# Substitutions at the interface of a minibinder with TusC

The target is the sulfurtransferase TusC from a Gammaproteobacteria bacterium. Its site combines one face of a helix with neighbouring strands and loops, and a 92-residue minibinder meets it through helices 2 and 3.

Target sequence: MTKSVLFTVREKPGILANETIDAVLVSGIMEQPTSVVFLDDGVYQLVCDLETINIKDTKMKWSALPTYGVEQVYALQDSLRERTIDSSQLPDWVKPIDLSELQRQLHSAHFVISD

Starting binder: MTARERVERLIEKIEEEIKKVKDEDELADVFKYALEDYLELRRVVYARATSEEEEEEAHRLLKSVLSILTKMFREAFEELRREEEARRRRRR

The predicted pose of the binder on its target:
Amino acid sequence: MTKSVLFTVREKPGILANETIDAVLVSGIMEQPTSVVFLDDGVYQLVCDLETINIKDTKMKWSALPTYGVEQVYALQDSLRERTIDSSQLPDWVKPIDLSELQRQLHSAHFVISD
Amino acid sequence: MTARERVERLIEKIEEEIKKVKDEDELADVFKYALEDYLELRRVVYARATSEEEEEEAHRLLKSVLSILTKMFREAFEELRREEEARRRRRR
């Protein structure tokens, strides 16, 4: 049985985030059960303006995750609240979760990969 | 050590780890560790980039690394699946 992996994404929008997205996509393409949770400054990637050249395609790449076999995409509610981001600003394919649910996801994943 | 030397060492390490796996479960473990190594390589390479030109070079290098890893693991997964199928047919 293929073991699950959970990526925790904390990097703000920018050049480092692009490479993390590509690693997540490769995991999904390789048919590894893959989920992603955005927390801390990583939540900005879900609401960032696509106009900036240094983060071009970042939001578009994340929106492709379901097509590439990534199972679930989450955002930590505490991180959204701390940054004054309303959960209604999130893309439809992102599920806001509380800390309790994040802890369950971390416990159940076989691998946890941090950006 | 140069970014290219770091890449070469990483690819060689992963190639050797792939040779040691005995089944798909072990290969999946090696694959996830390789993704962790890739993300660390990303941090090191970009930490040393001091200009937009160096950042673009780092980006191209990292994209090439990920492409190489994708090919290596795809081929390794396919080989192990073929071996398992061959074993099933011999036991019919």

All structures and changes in binding described here are computed, not measured. Each mutant is made from the incumbent, the best design so far, and compared with it.

## F31I+R42Q

In the F31I+R42Q mutant, predicted recognition of the target is far poorer. On binder helix 2, Phe31 lies against target Val26, Ser27, Met30 and Gln32, whereas the smaller isoleucine reaches only Met30. Binder Arg42 hydrogen-bonds to target Thr20 and the Leu16 backbone; glutamine bonds to the Glu19 backbone instead. Either loss could matter, and the starting design remains the incumbent.

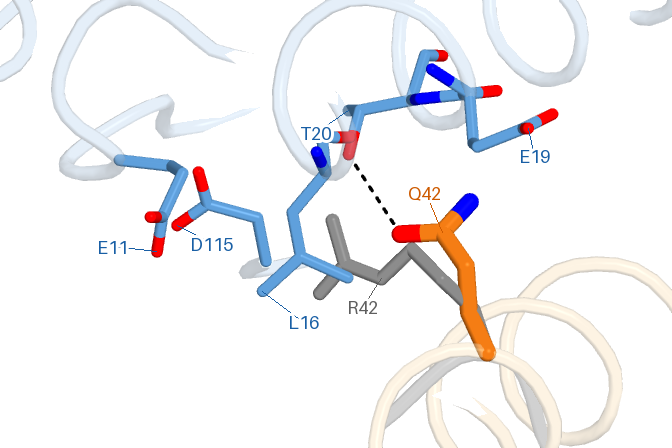
R42Q, with the old side chain in gray, the new one in orange, and target residues including Leu16, Glu19 and Thr20 in blue. The close-ups each come from a single predicted structure, whose polar contacts are dashed; a bond that most other predictions lack is treated as absent in the text.

## E36F+F77R

E36F+F77R, placed in the incumbent, leaves predicted binding about where it was. On helix 2, Phe36 only grazes target Ile113, against which the glutamate rested. On helix 3, Arg77 replaces a marginal contact with a salt bridge to target Glu31 and a hydrogen bond to the Met30 backbone. Gains and losses may cancel, and neither substitution is kept.

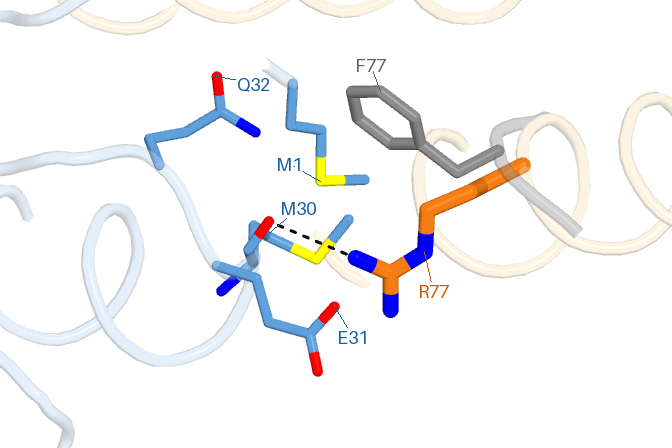
F77R beside target Met30, Glu31 and Gln32.

## Y38R+L66R

Here Y38R+L66R sharply lowers predicted binding and is discarded. Tyr38 on helix 2 hydrogen-bonds to target Glu19 and covers Ala23, while Leu66 on helix 3 meets target Asp22 and Val26. The mutant cannot be placed reliably, so its contacts are unknown. Despite the nearby acids, this partly nonpolar surface may accommodate two long, charged side chains poorly.

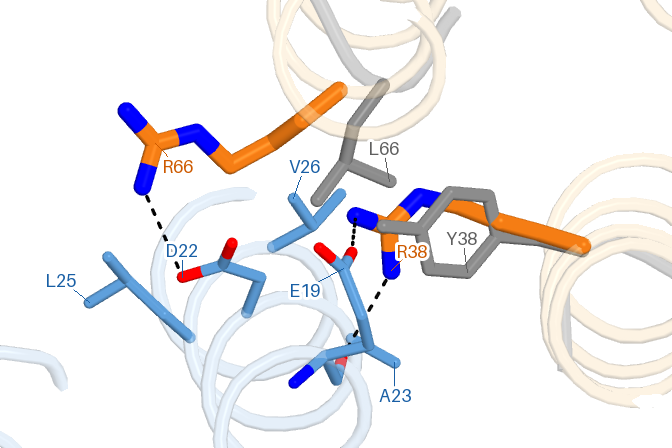
Y38R+L66R with target Glu19, Asp22, Ala23 and Val26.

## H59R

H59R, within binder helix 3, favors predicted binding, and this mutant becomes the incumbent. His59 hydrogen-bonds to target Glu19, whereas arginine merely brushes Glu19 and Ile15. Binder Tyr38 also loses its bond to Glu19, while binder Glu24 and Leu35 gain contact with target Met1 and Ala23, respectively. These contacts do not clearly explain the improvement.

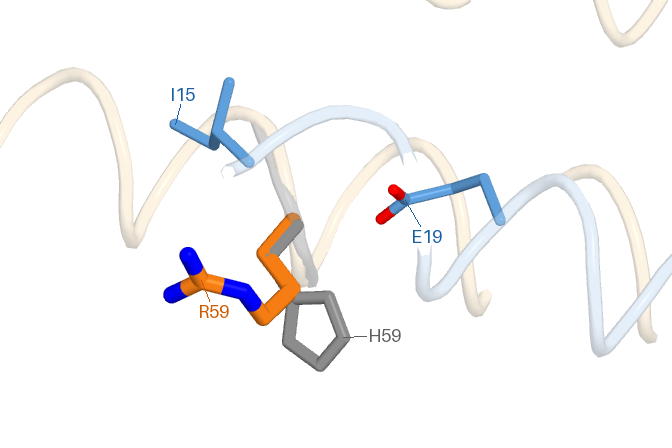
H59R near target Ile15 and Glu19.

## K32Q+E36G

In this binder, K32Q+E36G does not appreciably alter predicted binding. Glutamine at binder position 32 preserves the lysine's contacts with target Val5 and Phe111 and its hydrogen bond to target Gln32, adding another to the Lys3 backbone. Binder Gly36 nearly loses touch with target Ile113, suggesting that the glutamate's packing is dispensable or compensated. The incumbent stands.

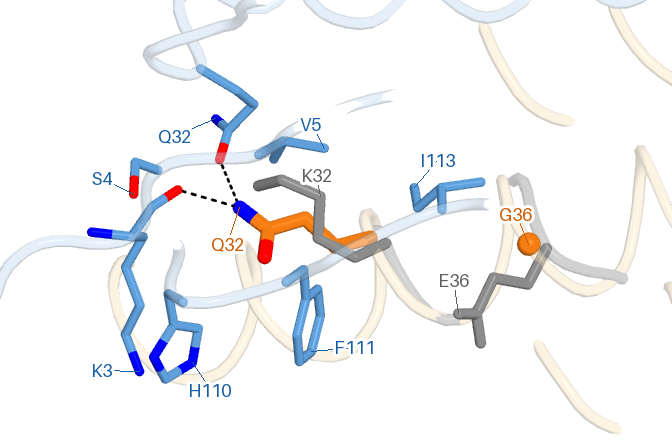
K32Q+E36G facing target Lys3, Val5, Gln32, Phe111 and Ile113.

## A28S+R42W

Carrying A28S+R42W, the binder is predicted to bind far less readily, and the pair is dropped. Ser28 on helix 2 gains a hydrogen bond to target Gln32. Binder Trp42 lies against target Ile15, Leu16 and Glu19 and bonds to Glu19, but lacks the arginine's bonds to Thr20 and the Leu16 backbone. A rigid ring may be a poor substitute for arginine's spread of hydrogen-bond donors.

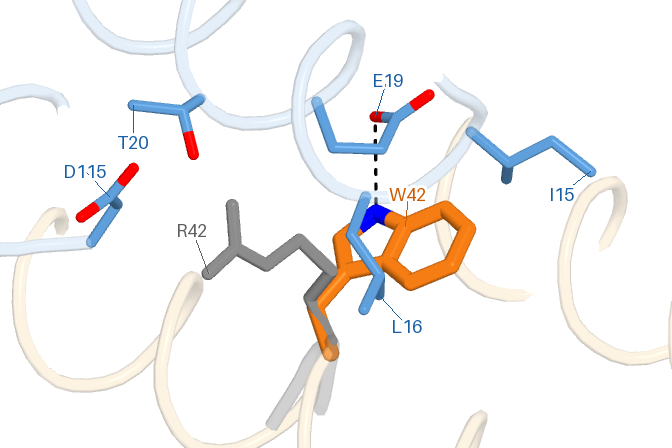
R42W among target Ile15, Leu16, Glu19 and Thr20.

## R42M

In the R42M mutant, modelled recognition is poorer. Methionine still rests on target Leu16 and Glu19 but cannot donate the hydrogen bonds to Thr20 and the Leu16 backbone. This substitution isolates position 42, and since glutamine and tryptophan lose the same bonds, the arginine's polar head probably contributes beyond simple packing. Arg42 stays.

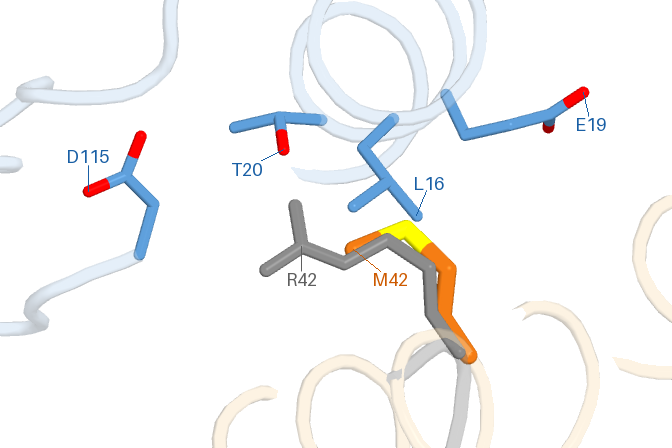
R42M with target Leu16, Glu19, Thr20 and Asp115.

## A28N

Introduced into the incumbent, A28N leaves computed binding essentially unmoved. Binder Ala28 only skims target Met1 and Gln32, and asparagine adds a hydrogen bond to the latter. Such a bond may do little more than replace one made with water. The substitution is not carried forward.

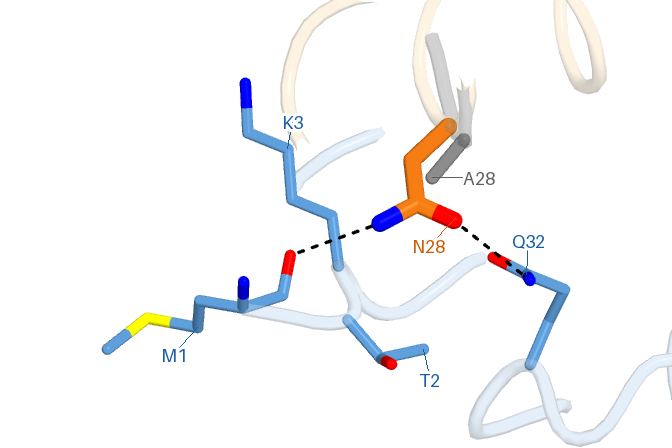
A28N near target Met1, Lys3 and Gln32.

## L66F

Here L66F keeps predicted binding steady. The phenylalanine on helix 3 meets target Asp22 and Val26 just as leucine does, with some rearrangement of neighbouring contacts. The position appears to accept a larger hydrophobic group without rewarding it, and the incumbent retains leucine.

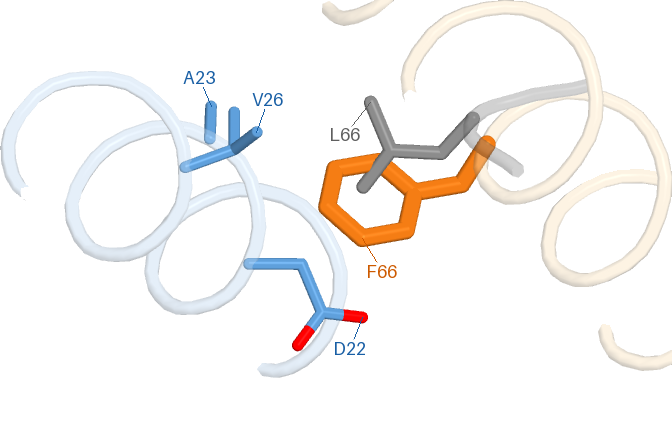
L66F beside target Asp22, Ala23 and Val26.

## D25E+Y33I

D25E+Y33I, within helix 2, has a neutral influence on predicted binding. The longer Glu25 forms a salt bridge with target Lys3, which aspartate scarcely reaches, while binder Ile33 gives up the tyrosine's contact with target Phe111. The effects may offset each other or both be small. Neither is adopted.

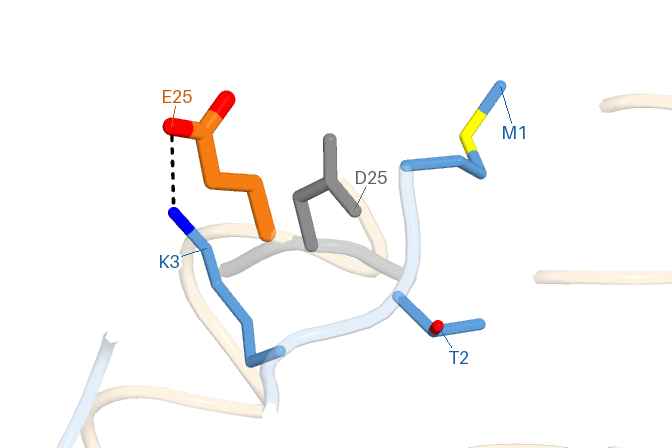
D25E with target Met1, Thr2 and Lys3.

## L35Y

In this binder, L35Y greatly reduces predicted binding and is rejected. Leu35 on helix 2 fits against Ala23 and Ser27 of the target helix. No dependable arrangement of the complex emerges with tyrosine. Those small target residues plausibly let the helices approach closely, leaving little room for a phenol ring.

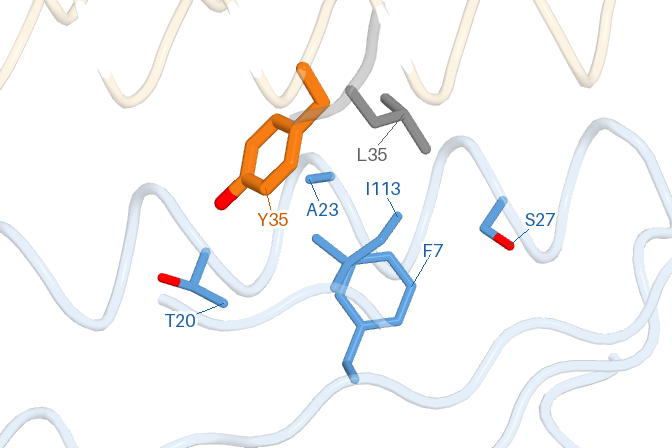
L35Y with target Phe7, Thr20, Ala23, Ser27 and Ile113.

## R74M

With R74M, the binder is expected to bind much as before. Both arginine and methionine at this helix 3 position lean on target Met30, suggesting that the contact relies on the side chain's nonpolar length more than its charge. The incumbent is unchanged.

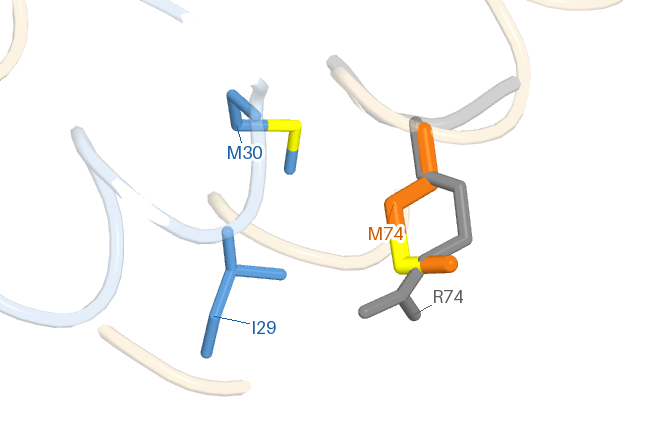
R74M beside target Ile29 and Met30.

## K32F+F73V

In the K32F+F73V mutant, predicted recognition is better, and both substitutions enter the incumbent. Binder Phe32 forgoes the lysine's hydrogen bond to target Gln32 but still touches Val5, Gln32 and Phe111, and adds Lys3 and Ile113. On helix 3, Val73 keeps contact with target Met30 and gains Met1, which binder Glu24 and Leu27 also engage. An aromatic ring plausibly suits the largely hydrophobic strand surface, although the two substitutions' contributions cannot be separated.

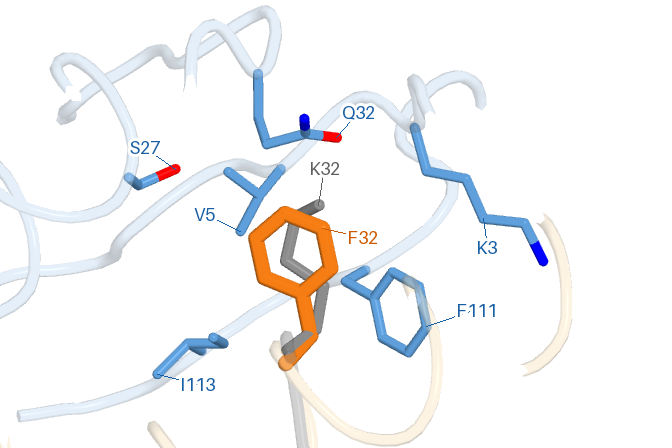
K32F among target Lys3, Val5, Gln32, Phe111 and Ile113.

## E24R

E24R, placed in the new incumbent, leaves predicted binding about where it was. Glu24 on helix 2 touches target Met1 and hydrogen-bonds to its backbone, whereas arginine finds no lasting partner. This contact with the probably mobile chain terminus seems to contribute little. The substitution is not kept.

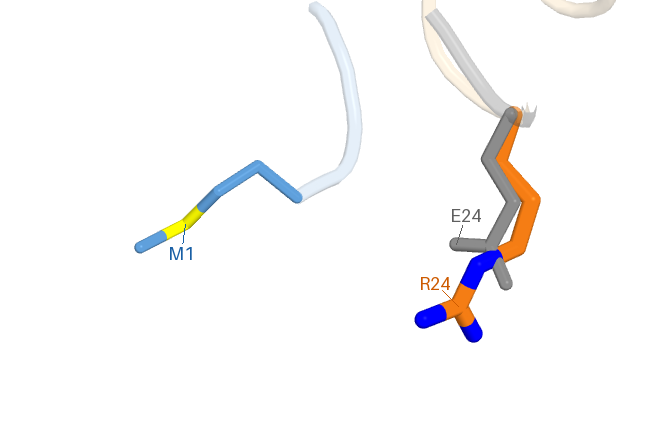
E24R with target Met1.

## A28Q

Here A28Q holds modelled binding steady. Binder Ala28 now rests on target Met1 and Lys3; glutamine hydrogen-bonds to the Lys3 backbone and to target Gln32. Meanwhile, binder Glu24, Asp25 and Leu27 lose interactions with the target's N-terminus. As with asparagine, added hydrogen bonding brings no net benefit, and alanine stays.

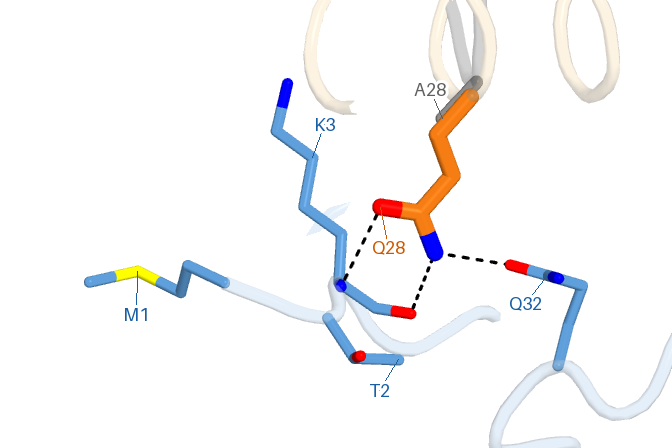
A28Q beside target Met1, Lys3 and Gln32.

## Y38K+T70L

Y38K+T70L, within the binding region, disfavors predicted binding and is set aside. Binder Lys38 gains a salt bridge and a backbone hydrogen bond with target Glu19 but abandons the tyrosine's contact with Ala23. Leu70 on helix 3 meets target Val26 and Met30 as threonine does, while binder Val73 loses Met30. Charge pairing may not replace the ring's packing, though the bulkier Leu70 could also contribute.

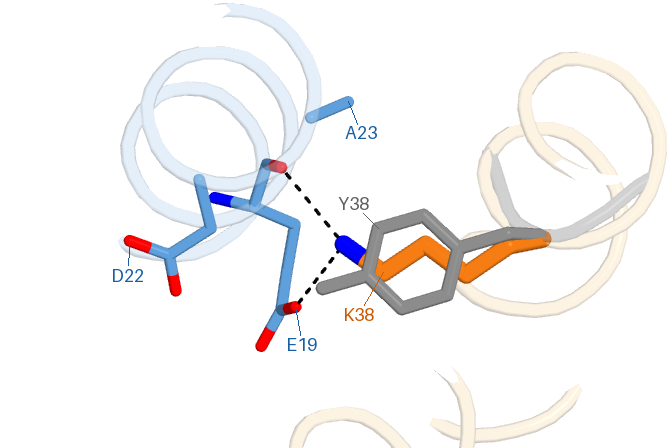
Y38K with target Glu19, Asp22 and Ala23.

## E36Q+Y38N

In this binder, E36Q+Y38N strongly reduces predicted binding, so the incumbent stands. Binder Gln36 preserves contact with target Ile113, but the short Asn38 no longer holds target Glu19 or Ala23. Binder Arg42 also loses its bond to the target's Leu16 backbone, and Arg43 its salt bridge with target Glu11. Because position 36 tolerates change in earlier pairs, losing Tyr38 is the likelier cause.

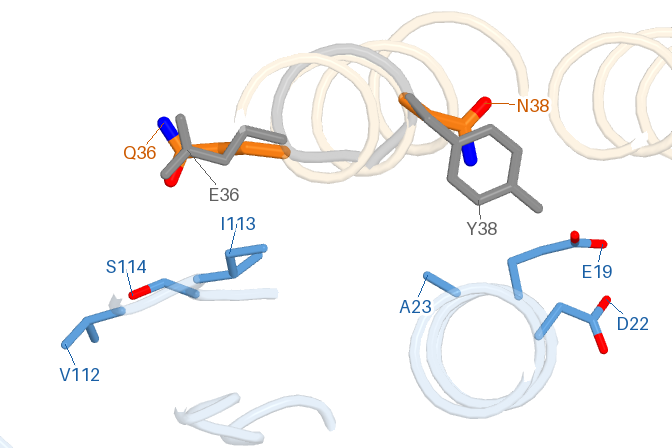
E36Q+Y38N with target Glu19, Ala23 and Ile113.

## R43L+Y46D

Bearing R43L+Y46D on helix 2, the binder is predicted to bind less readily. Leu43 keeps contact with target Leu16 but loses the arginine's salt bridge to Glu11 and hydrogen bond to the Asp115 backbone. Binder Tyr46 covers target Ile15 and bonds to Glu19; aspartate instead touches Leu16 and brings negative charge close to Glu19. Both changes plausibly suit this acidic region poorly, and neither is kept.

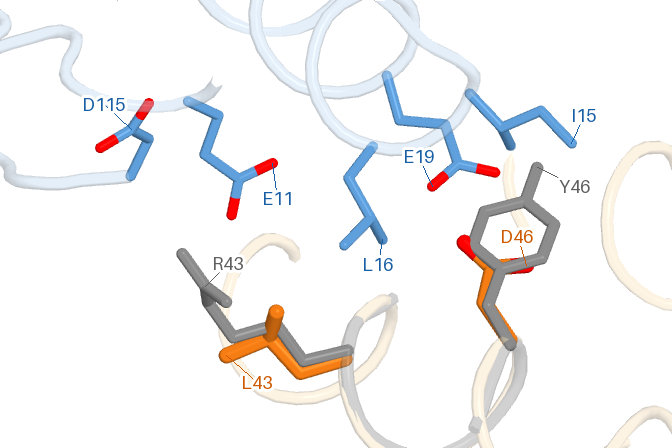
R43L+Y46D among target Glu11, Ile15, Leu16, Glu19 and Asp115.

## The resulting design: K32F+H59R+F73V

The best design overall carries K32F+H59R+F73V. It is predicted to bind far better than the starting binder, and its interface is modelled with confidence.

Final binder: MTARERVERLIEKIEEEIKKVKDEDELADVFFYALEDYLELRRVVYARATSEEEEEEARRLLKSVLSILTKMVREAFEELRREEEARRRRRR

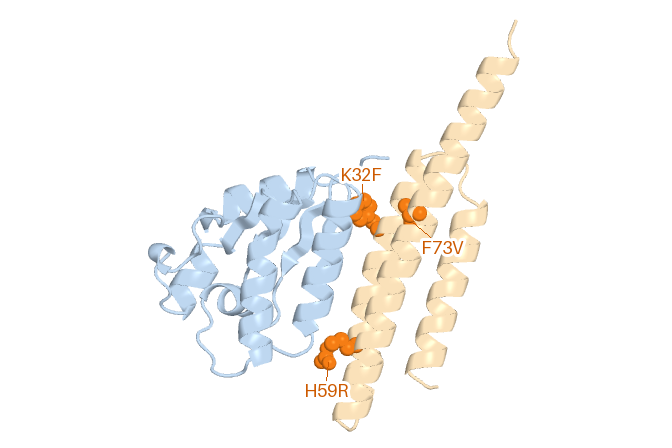
The final complex, with the target in pale blue, the binder in pale orange and the K32F+H59R+F73V side chains as orange spheres.

## What TusC asks of a binder

Around target Leu16, Glu19 and Thr20, the predictions favor binder side chains that combine packing with hydrogen bonding. Arg42 has the most direct support, while paired substitutions point to Arg43 and Tyr46, and to the ring of Tyr38 over target Glu19 and Ala23. Further along the target helix, they favor hydrophobic binder residues: apparently phenylalanine at 31, a compact leucine at 35, and leucine or phenylalanine at 66. Binder Phe32, over the target's strands, is favored together with Val73, and Arg59 is favored for reasons the contacts leave unclear.

The predictions disfavor replacing Arg42 or putting tyrosine at 35 and, less directly, exchanging Tyr38 for a charged or short polar residue or placing an acid beside target Glu19. Extra polar contacts from binder positions 25, 28 and 77 bring no predicted gain in the mutants examined, so preserving the central packing and the Arg42 hydrogen bonds appears more valuable than adding bonds at the rim.